A leucine on one of the target's strands lies where the nanobody's CDR1 and CDR3 loops meet, in a site dotted with acidic side chains. The target is a cupin domain-containing protein from Micrococcales.

Target sequence: MLQATTIILEHTSIPPEQVVEGSPTTGLAVLVEGTPEIGVWEHTPGVSTDIEVDELHVVLAGDATLEIEGHETLYLVPGAIVRLTTGMRTTWTVRETLRKLYVA

Starting nanobody: QVQLVESGGGVVQPGRSLRLSCAASGFLSVKSVMGWYRQAPGKQRELVASIYRSVDDTNYADSVKGRFTISRDNSKNTMYLQMNSLKPEDTAVYYCATWLSGHSSDGEYSHWGQGTQVTVSS

In silico complex, binder last:
Amino acid sequence: MLQATTIILEHTSIPPEQVVEGSPTTGLAVLVEGTPEIGVWEHTPGVSTDIEVDELHVVLAGDATLEIEGHETLYLVPGAIVRLTTGMRTTWTVRETLRKLYVA
Amino acid sequence: QVQLVESGGGVVQPGRSLRLSCAASGFLSVKSVMGWYRQAPGKQRELVASIYRSVDDTNYADSVKGRFTISRDNSKNTMYLQMNSLKPEDTAVYYCATWLSGHSSDGEYSHWGQGTQVTVSS
């Protein structure tokens, strides 16, 4: 049995070219290897960009805004379920450390 | 455990080409980025080129743009660096690396090969 809400994630800095504001860090743990991959990801307060892969995720904790080029802005709070598709260009504005469980 | 094995290095004259290969074994996250770093004697290691595992998005150092092309073959879990119009300044040990998108290349899910020497000289 794994506890997605409490597992400790080792954080690193985000590459400077992906940071828009602040000094956020990210952590990730892969819980299930394979197809699908299941993991936990988190992002501390700050603003960053990314290029996404196919995934479904549920927000476990935090408060953030997710902007996706060509799509309506999403507001992420615990319980939010989001589908991302490969190639989406995103901006994550995190106000309280955001933690998500993803299936990809 | 992920292992990365580079091949394709060698000694060539200026203006010639080489193709580096990096074969990966073990589990790589769908969120991984793959890339090539190089380190010349007495210099800092630098990123040369990178490509996402799951998306055809690439980045290149300014010094190699237009001359080097990174690619991957996910069916063989292999990444390539085509190096054209080689210059003496490209002489270095080239390292294959993988890391997580949005993370530094020295984090928990980062992996490095042992390196392959590329020497460009008359």
């Amino acid at each position: 049995m794994l506890q997605a809400t409490t597992i400790i994630l080792e954080h690193t800095s985000i590459p400077p070219e992906q940071v828009v504001e602040g000094s956020p860090t990210t952590g990730l743990a892969v819980l299930v290897e394979g197809t699908p991959e299941i993991g936990v990801w988190e992002h501390t307060p700050g603003v960053s960009t990314d290029i996404e892969v196919d995934e479904l995720h549920v927000v476990l904790a935090g408060d953030a805004t997710l902007e996706i080029e060509g799509h309506e802005t999403l507001y992420l709070v615990p319980g939010a379920i989001v589908r991302l598709t490969t190639g989406m260009r995103t901006t994550w504005t995190v106000r309280e450390t955001l933690r998500k469980l993803y299936v990809a | 455990q992920v292992q990365l094995v580079e091949s394709g290095g060698g000694v060539v004259q200026p203006g010639r080409s080489l193709r580096l290969s990096c074969a990966a074994s073990g589990f790589l996250s769908v969120k991984s980025v793959m890339g090539w770093y190089r380190q010349a004697p007495g210099k800092q290691r630098e990123l040369v080129a990178s490509i996402y595992r799951s998306v055809d998005d690439t980045n290149y150092a300014d010094s190699v743009k237009g001359r080097f092309t990174i690619s991957r073959d996910n069916s063989k879990n292999t990444m390539y660096l085509q190096m054209n119009s080689l210059k003496p300044e490209d002489t270095a040990v080239y390292y294959c690396a993988t890391w997580l998108s949005g993370h530094s290349s020295d984090g928990e899910y980062s992996h490095w090969g042992q390196g392959t020497q590329v020497t460009v000289s008359s």

Every structure and every change in binding here comes from computation, not measurement. Numbering runs sequentially along each chain and follows no antibody scheme. Each trial mutates the binder and is compared with the best design so far, and only improvements are carried forward.

Problem: Glu108→His replaces a CDR3 residue that sits near the like charge of target Glu10. Does it hurt or help predicted binding?

Solution: It hurts. The histidine hydrogen-bonds to target Glu10 and rests against it. Trading a repulsion for a hydrogen bond looks favorable, so the contacts do not explain the result.

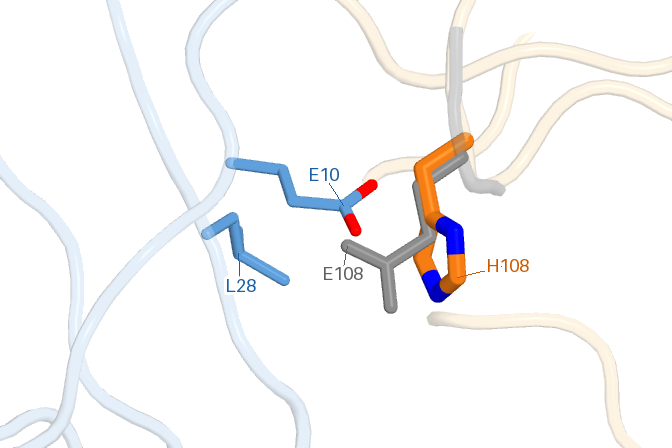
Glu108→His near target Glu10 and Leu28, with the old side chain gray, the new one orange and target residues blue. Dashes in these pictures mark polar contacts in a single prediction; the text goes by what most predictions agree on, which may be fewer bonds.

Problem: Phe27→Glu + Lys31→Asn alters CDR1. Binder Phe27 lies against target Val30, Glu33 and Glu37. Binder Lys31 touches target Leu28 and Tyr102 and forms a salt bridge with Glu55, close to target Lys100. Is the pair a help, a hindrance or neither?

Solution: A severe hindrance in the prediction, which yields no reliable pose. Placing an acid among acids and removing a salt bridge could both contribute.

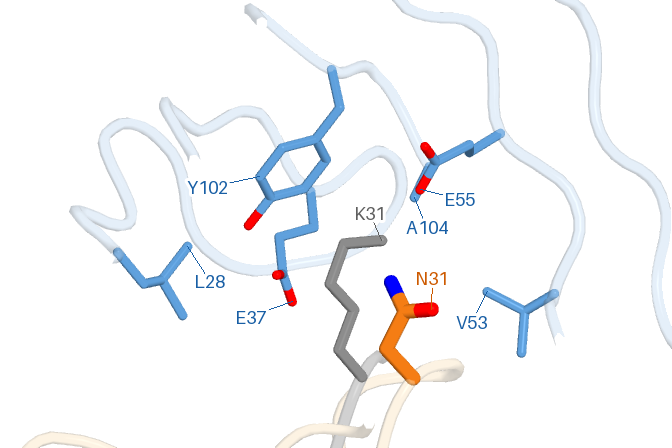
Lys31→Asn with target Leu28, Glu55 and Tyr102.

Problem: In CDR3, His103 hydrogen-bonds to target Thr26 and lies against Thr26 and Gly27. Gain, loss or no change from His103→Phe?

Solution: A predicted gain, and the mutation is kept. The phenyl ring gives up the hydrogen bond but extends its contact to target Leu28 and Trp41, a hydrophobic surface that probably suits it better than it suits histidine. Binder Tyr109 also shifts from target Ala29 and Val30 toward Glu10 and Thr12.

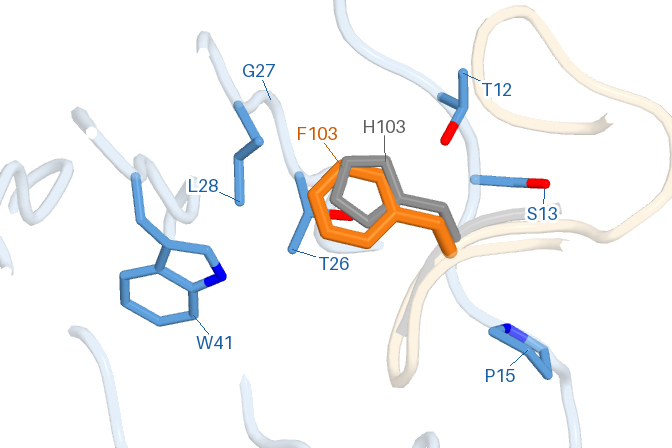
His103→Phe with target Thr26, Gly27, Leu28 and Trp41.

Problem: Ser29 in CDR1 hydrogen-bonds to target Glu37, and Leu100 in CDR3 touches target Leu28. Does Ser29→Lys + Leu100→Phe hurt or help?

Solution: It hurts modelled binding. The lysine forms a salt bridge with target Glu33, and the phenylalanine still meets target Leu28. However, the serine's hydrogen bond goes, and binder Phe27 loses target Val30 and Glu37. That disturbance may outweigh the added charge pairing, though neither mutation can be blamed alone.

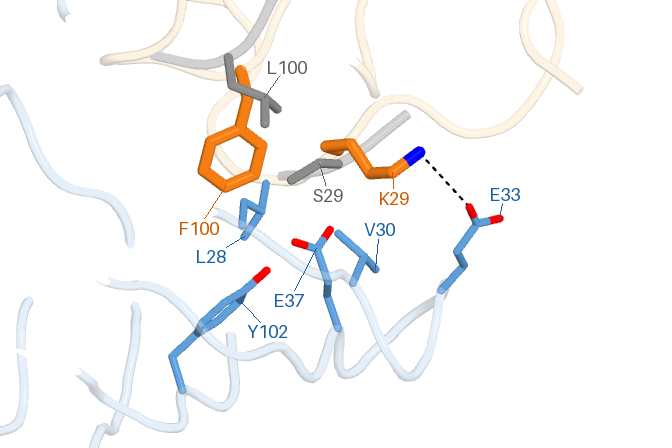
Ser29→Lys + Leu100→Phe with target Leu28, Glu33 and Glu37.

Problem: Asp57 in CDR2 touches target Ile51 and forms a salt bridge with target Arg89. What is your verdict on Asp57→Tyr: a help, a hindrance or neither?

Solution: A help to predicted binding, and it is carried forward. Tyrosine stays on target Ile51 without the salt bridge, and a broad ring may cover that hydrophobic side chain better. Elsewhere, binder Tyr109 returns to target Ala29 and Val30, and the backbone of binder Ser104 gains a hydrogen bond to target Thr12.

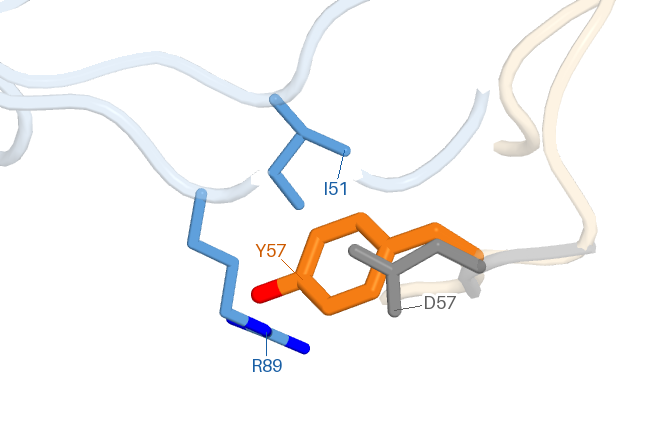
Asp57→Tyr with target Ile51 and Arg89.

Problem: Ser54 in CDR2 rests against target Val53. Gain, loss or no change from Ser54→Leu?

Solution: Essentially no change is predicted, so serine stays. The leucine only grazes target Val53 and Thr86, and probably buries little of its extra surface.

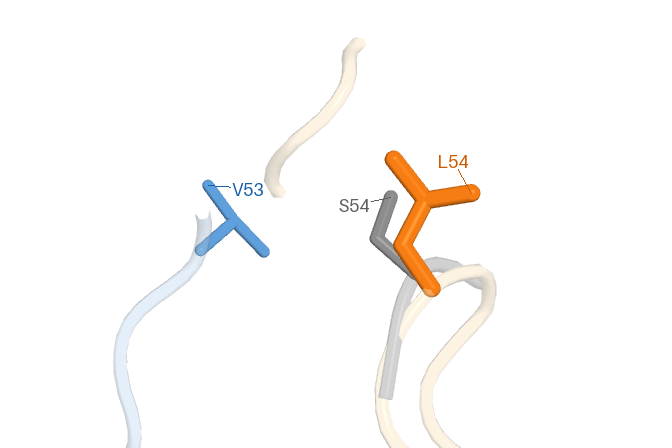
Ser54→Leu beside target Val53.

Problem: Binder Ser29 hydrogen-bonds to target Glu37, while binder Glu108 now just brushes target Glu10 and Leu28. Does Ser29→Lys + Glu108→Ile hurt or help?

Solution: It hurts predicted binding badly, leaving no dependable pose from which to read contacts. Both positions feature in earlier setbacks, so either mutation may contribute.

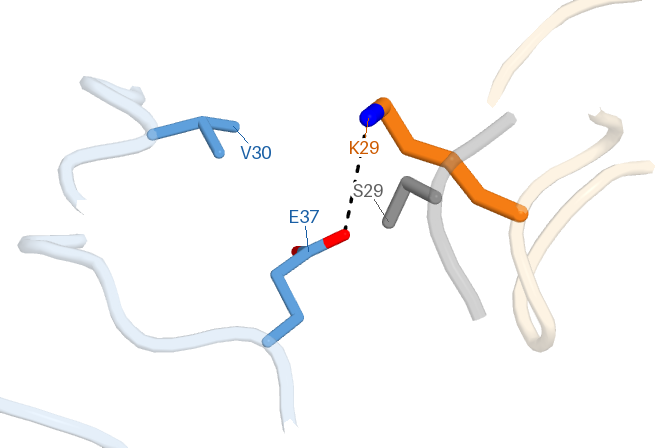
Ser29→Lys with target Val30 and Glu37.

Problem: Binder Ser54 touches target Val53. Tyr109 in CDR3 lies across target Leu28, Ala29 and Val30 and hydrogen-bonds to that valine's backbone. Is Ser54→Met + Tyr109→Lys a help, a hindrance or neither?

Solution: Neither, really, as computed, and the pair is dropped. Methionine skims target Val53 and Thr86. Lysine hydrogen-bonds to the backbone of target Leu28, which may make up for the lost ring.

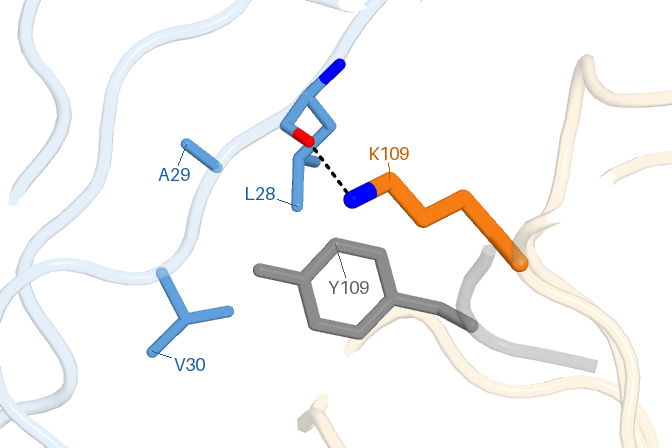
Tyr109→Lys with target Leu28, Ala29 and Val30.

Problem: Binder Phe27 covers target Val30, Glu33 and Glu37, and binder Tyr57 sits on target Ile51. Gain, loss or no change from Phe27→Asn + Tyr57→Phe?

Solution: A large predicted loss. The new phenylalanine keeps target Ile51, but the asparagine finds no lasting partner, and the backbone of binder Val30 loses its hydrogen bond to target Glu37. The missing CDR1 ring is the likelier cause, although it is not tested alone.

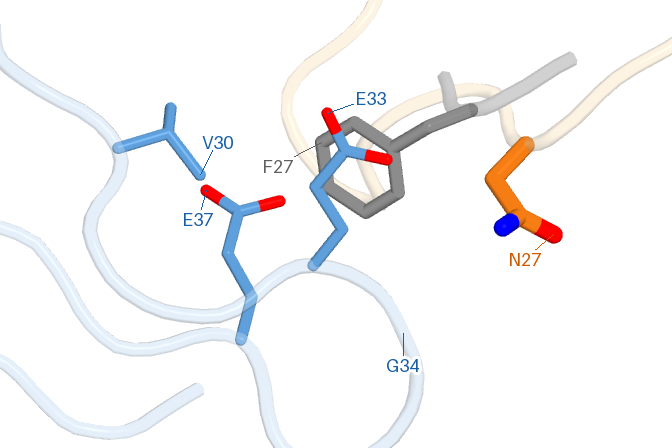
Phe27→Asn with target Val30, Glu33 and Glu37.

Problem: Tyr52 in CDR2 now hardly reaches target Asp50 and Ile51, and Ser105 in CDR3 makes no consistent contact. Does Tyr52→Arg + Ser105→Pro hurt or help?

Solution: It helps predicted binding, and both mutations are kept. Arginine forms a salt bridge with target Asp50 and a hydrogen bond to the backbone of target Ile51. That pairing is a plausible explanation, but the proline, although it stays off the target, might contribute by stiffening CDR3.

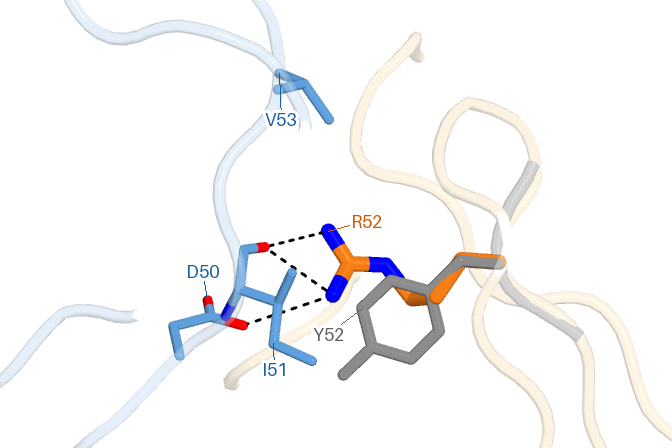
Tyr52→Arg with target Asp50, Ile51 and Val53.

Problem: Tyr109→Ala removes the binder ring that spans target Leu28, Ala29 and Val30, along with its hydrogen bond to the target backbone. A help, a hindrance or neither?

Solution: A major hindrance to modelled binding. Alanine makes no stable contact, and other parts of CDR3 lose their hold on target Gln18, Trp41 and Asp50. Since lysine is tolerated here in an earlier pair, the position may need a side chain long enough to bond to the target strand.

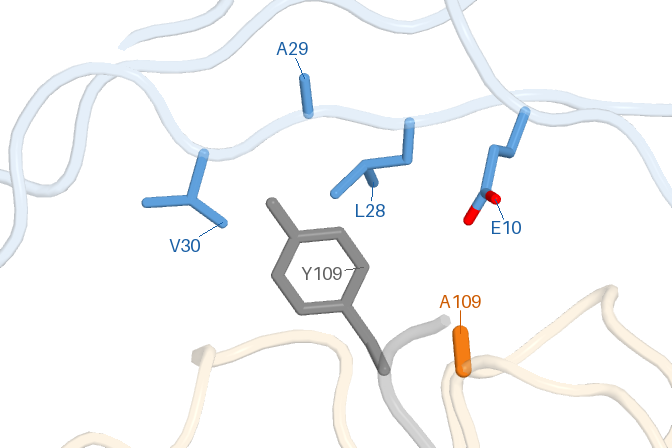
Tyr109→Ala with target Glu10, Leu28, Ala29 and Val30.

Problem: The backbone of Gly102 in CDR3 hydrogen-bonds to target Gln18 and Thr26. Gain, loss or no change from Gly102→Asn?

Solution: A computed loss. Asparagine keeps those bonds and adds contact with target Ile14 and Asp50, so the contacts offer no explanation. Perhaps the loop's shape suits glycine's flexibility.

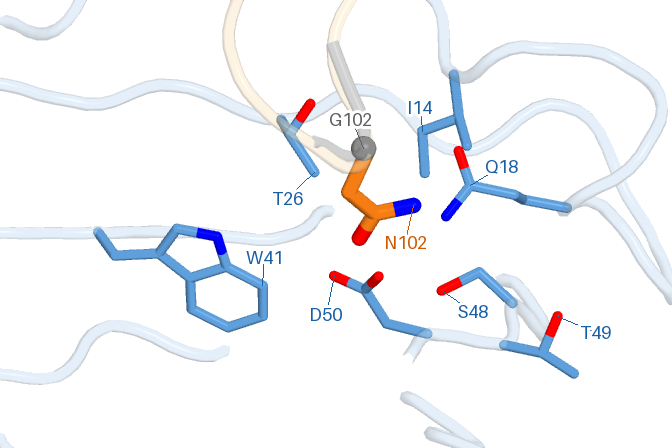
Gly102→Asn with target Ile14, Gln18, Thr26 and Asp50.

Problem: Ser104 in CDR3 nestles against target Thr12, and its backbone hydrogen-bonds to target Thr12 and Ser13. Does Ser104→Asp hurt or help?

Solution: It hurts greatly in the prediction. Aspartate makes only glancing contact with those residues, and the hydrogen bonds disappear. A carboxylate is costly to remove from water, which may keep the backbones apart.

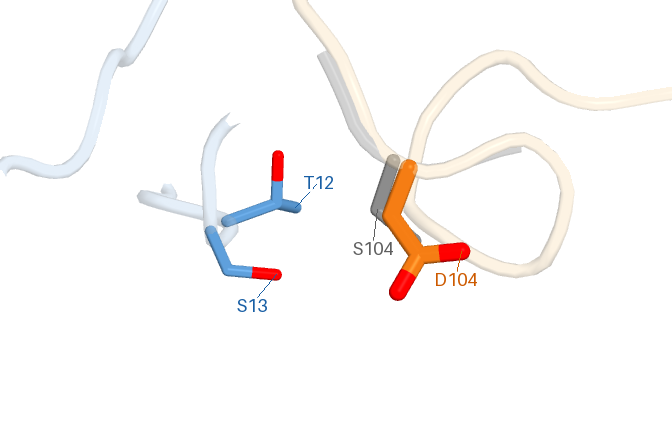
Ser104→Asp with target Thr12 and Ser13.

Problem: Gly107 in CDR3 lightly touches target Thr12. Would you call Gly107→Ser a help, a hindrance or neither?

Solution: Neither, by prediction, so glycine remains. Serine settles against target Thr12, but binder Ser104 loses its hydrogen bond there, and binder Tyr109 moves its bond from the backbone of target Val30 to that of Leu28. The exchanges seem to cancel.

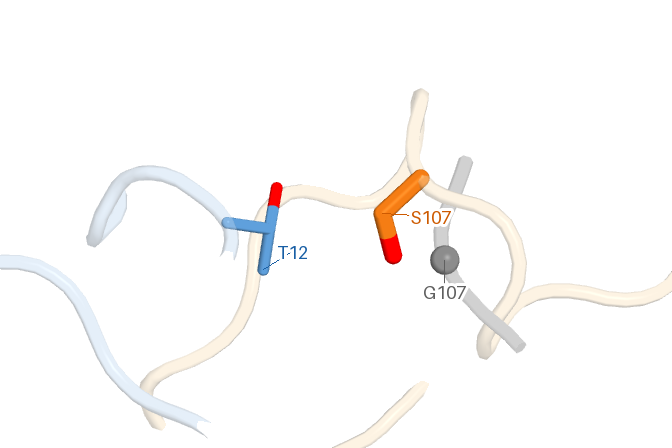
Gly107→Ser beside target Thr12.

Problem: Binder Leu100 touches target Leu28, and binder Phe103 covers target Thr26, Gly27, Leu28 and Trp41. Gain, loss or no change from Leu100→Lys + Phe103→Glu?

Solution: A loss is predicted. Lysine still touches target Leu28 and hydrogen-bonds to the target backbone there and at Glu10. Glutamate turns to target Ser13, Pro15 and Pro16. The new polar bonds probably fail to repay uncovering the hydrophobic patch, though the mutations' effects cannot be separated.

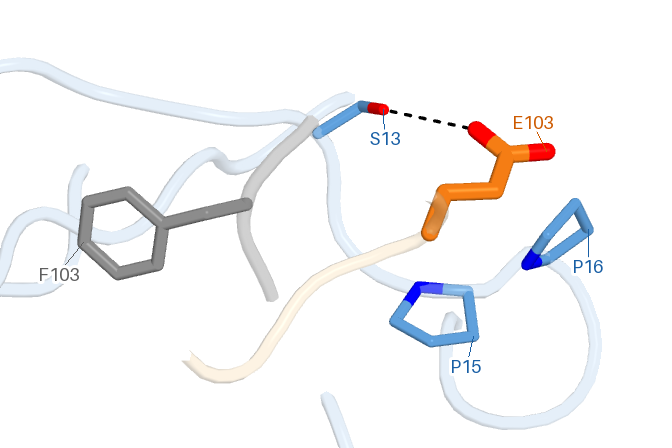
Phe103→Glu with target Ser13, Pro15 and Pro16, the old binder overlaid on the new pose.

Problem: Binder Lys31 lies along target Leu28 and Tyr102 and pairs with Glu55, near target Lys100. Does Lys31→Tyr hurt or help?

Solution: It hurts expected binding. Tyrosine touches target Val53, Tyr102 and Ala104 and hydrogen-bonds to Glu55. A neutral bond seems a poor substitute for the salt bridge, even with the nearby repulsion relieved.

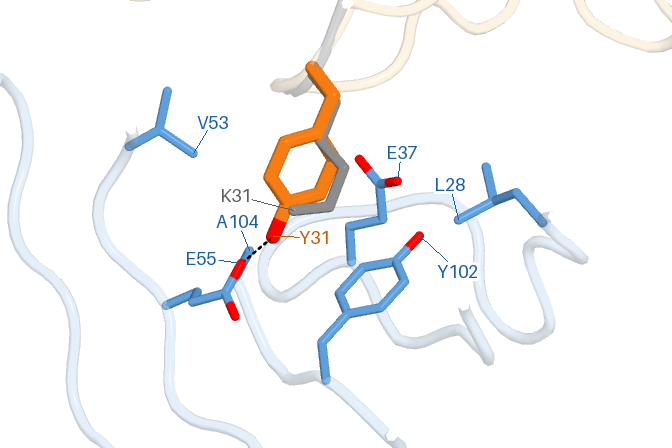
Lys31→Tyr with target Val53, Glu55, Tyr102 and Ala104.

Problem: Met34 in CDR1 has no regular contact with the target, while binder Leu100 leans on target Leu28. Is Met34→Leu + Leu100→Pro a help, a hindrance or neither?

Solution: A hindrance to predicted binding. The new leucine also stays off the target, the proline scarcely reaches target Leu28, and the pose shifts, separating binder Tyr57 from target Ile51. Proline may distort CDR3, but an effect of the leucine within the binder is also possible.

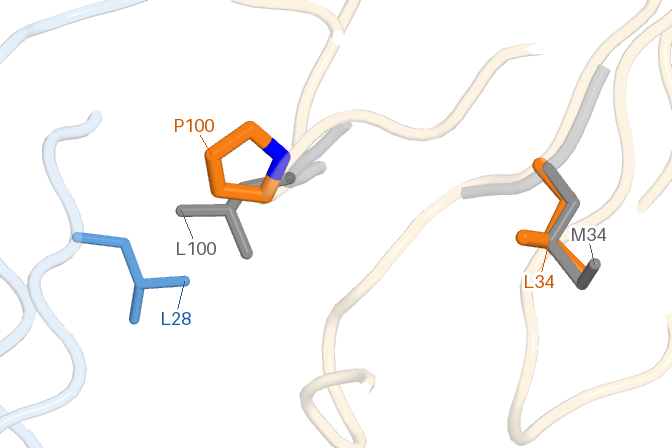
Met34→Leu + Leu100→Pro with target Leu28, the old binder overlaid on the new pose.

Problem: Binder Tyr57 rests on target Ile51, and Ser101 in CDR3 hydrogen-bonds to target Asp50. Gain, loss or no change from Tyr57→Ile + Ser101→Pro?

Solution: A large computed loss. The binder adopts a different pose, with isoleucine on target Val30 and proline without a firm partner. Losing the hold on neighboring target residues together may release this side of the interface.

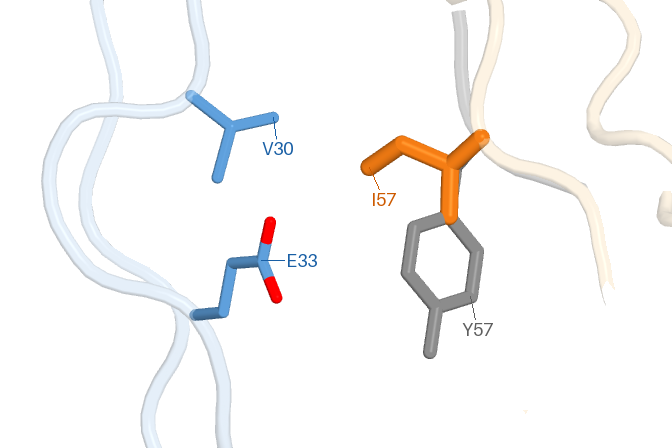
Tyr57→Ile with target Val30 and Glu33, the old binder overlaid on the new pose.

The best design overall carries Tyr52→Arg + Asp57→Tyr + His103→Phe + Ser105→Pro. Its interface is modelled with confidence, and it is predicted to bind far better than the starting nanobody.

Final sequence: QVQLVESGGGVVQPGRSLRLSCAASGFLSVKSVMGWYRQAPGKQRELVASIRRSVDYTNYADSVKGRFTISRDNSKNTMYLQMNSLKPEDTAVYYCATWLSGFSPDGEYSHWGQGTQVTVSS

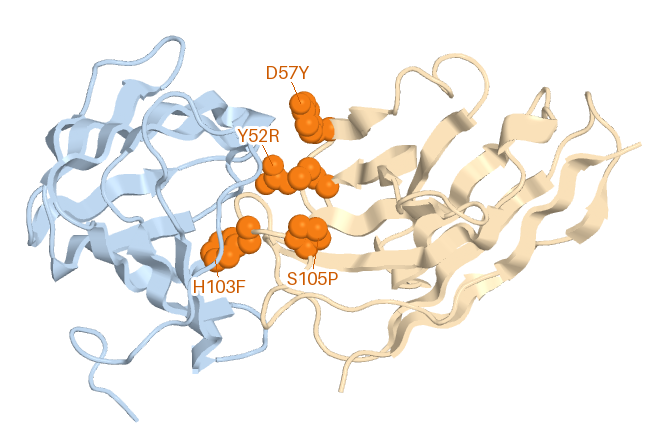
The whole final complex, with the target pale blue, the binder pale orange and the side chains that differ from the start as orange spheres.

Against this target, the predictions favor aromatic cover for hydrophobic patches: binder Phe103 on target Leu28 and Trp41, binder Tyr57 on target Ile51 and, judging from paired mutations, binder Phe27 on target Val30. They also favor well-placed positive charges, with binder Lys31 facing target Glu55 and binder Arg52, introduced alongside Pro105, facing target Asp50. Binder position 109 appears to need a long side chain that hydrogen-bonds to the target backbone, while the small Gly102 and Ser104 suit places where the binder's own backbone does the bonding.

In the binder, the predictions argue against an acid at 104, a very short side chain at 109 and loss of the charge at 31. Replacing Ser29, Leu100 or Ser101 also fares poorly, though each is tested only in pairs, and extra bulk at 54 brings no evident benefit. Added contacts alone are an unreliable guide, since several mutations that make new ones still weaken predicted binding.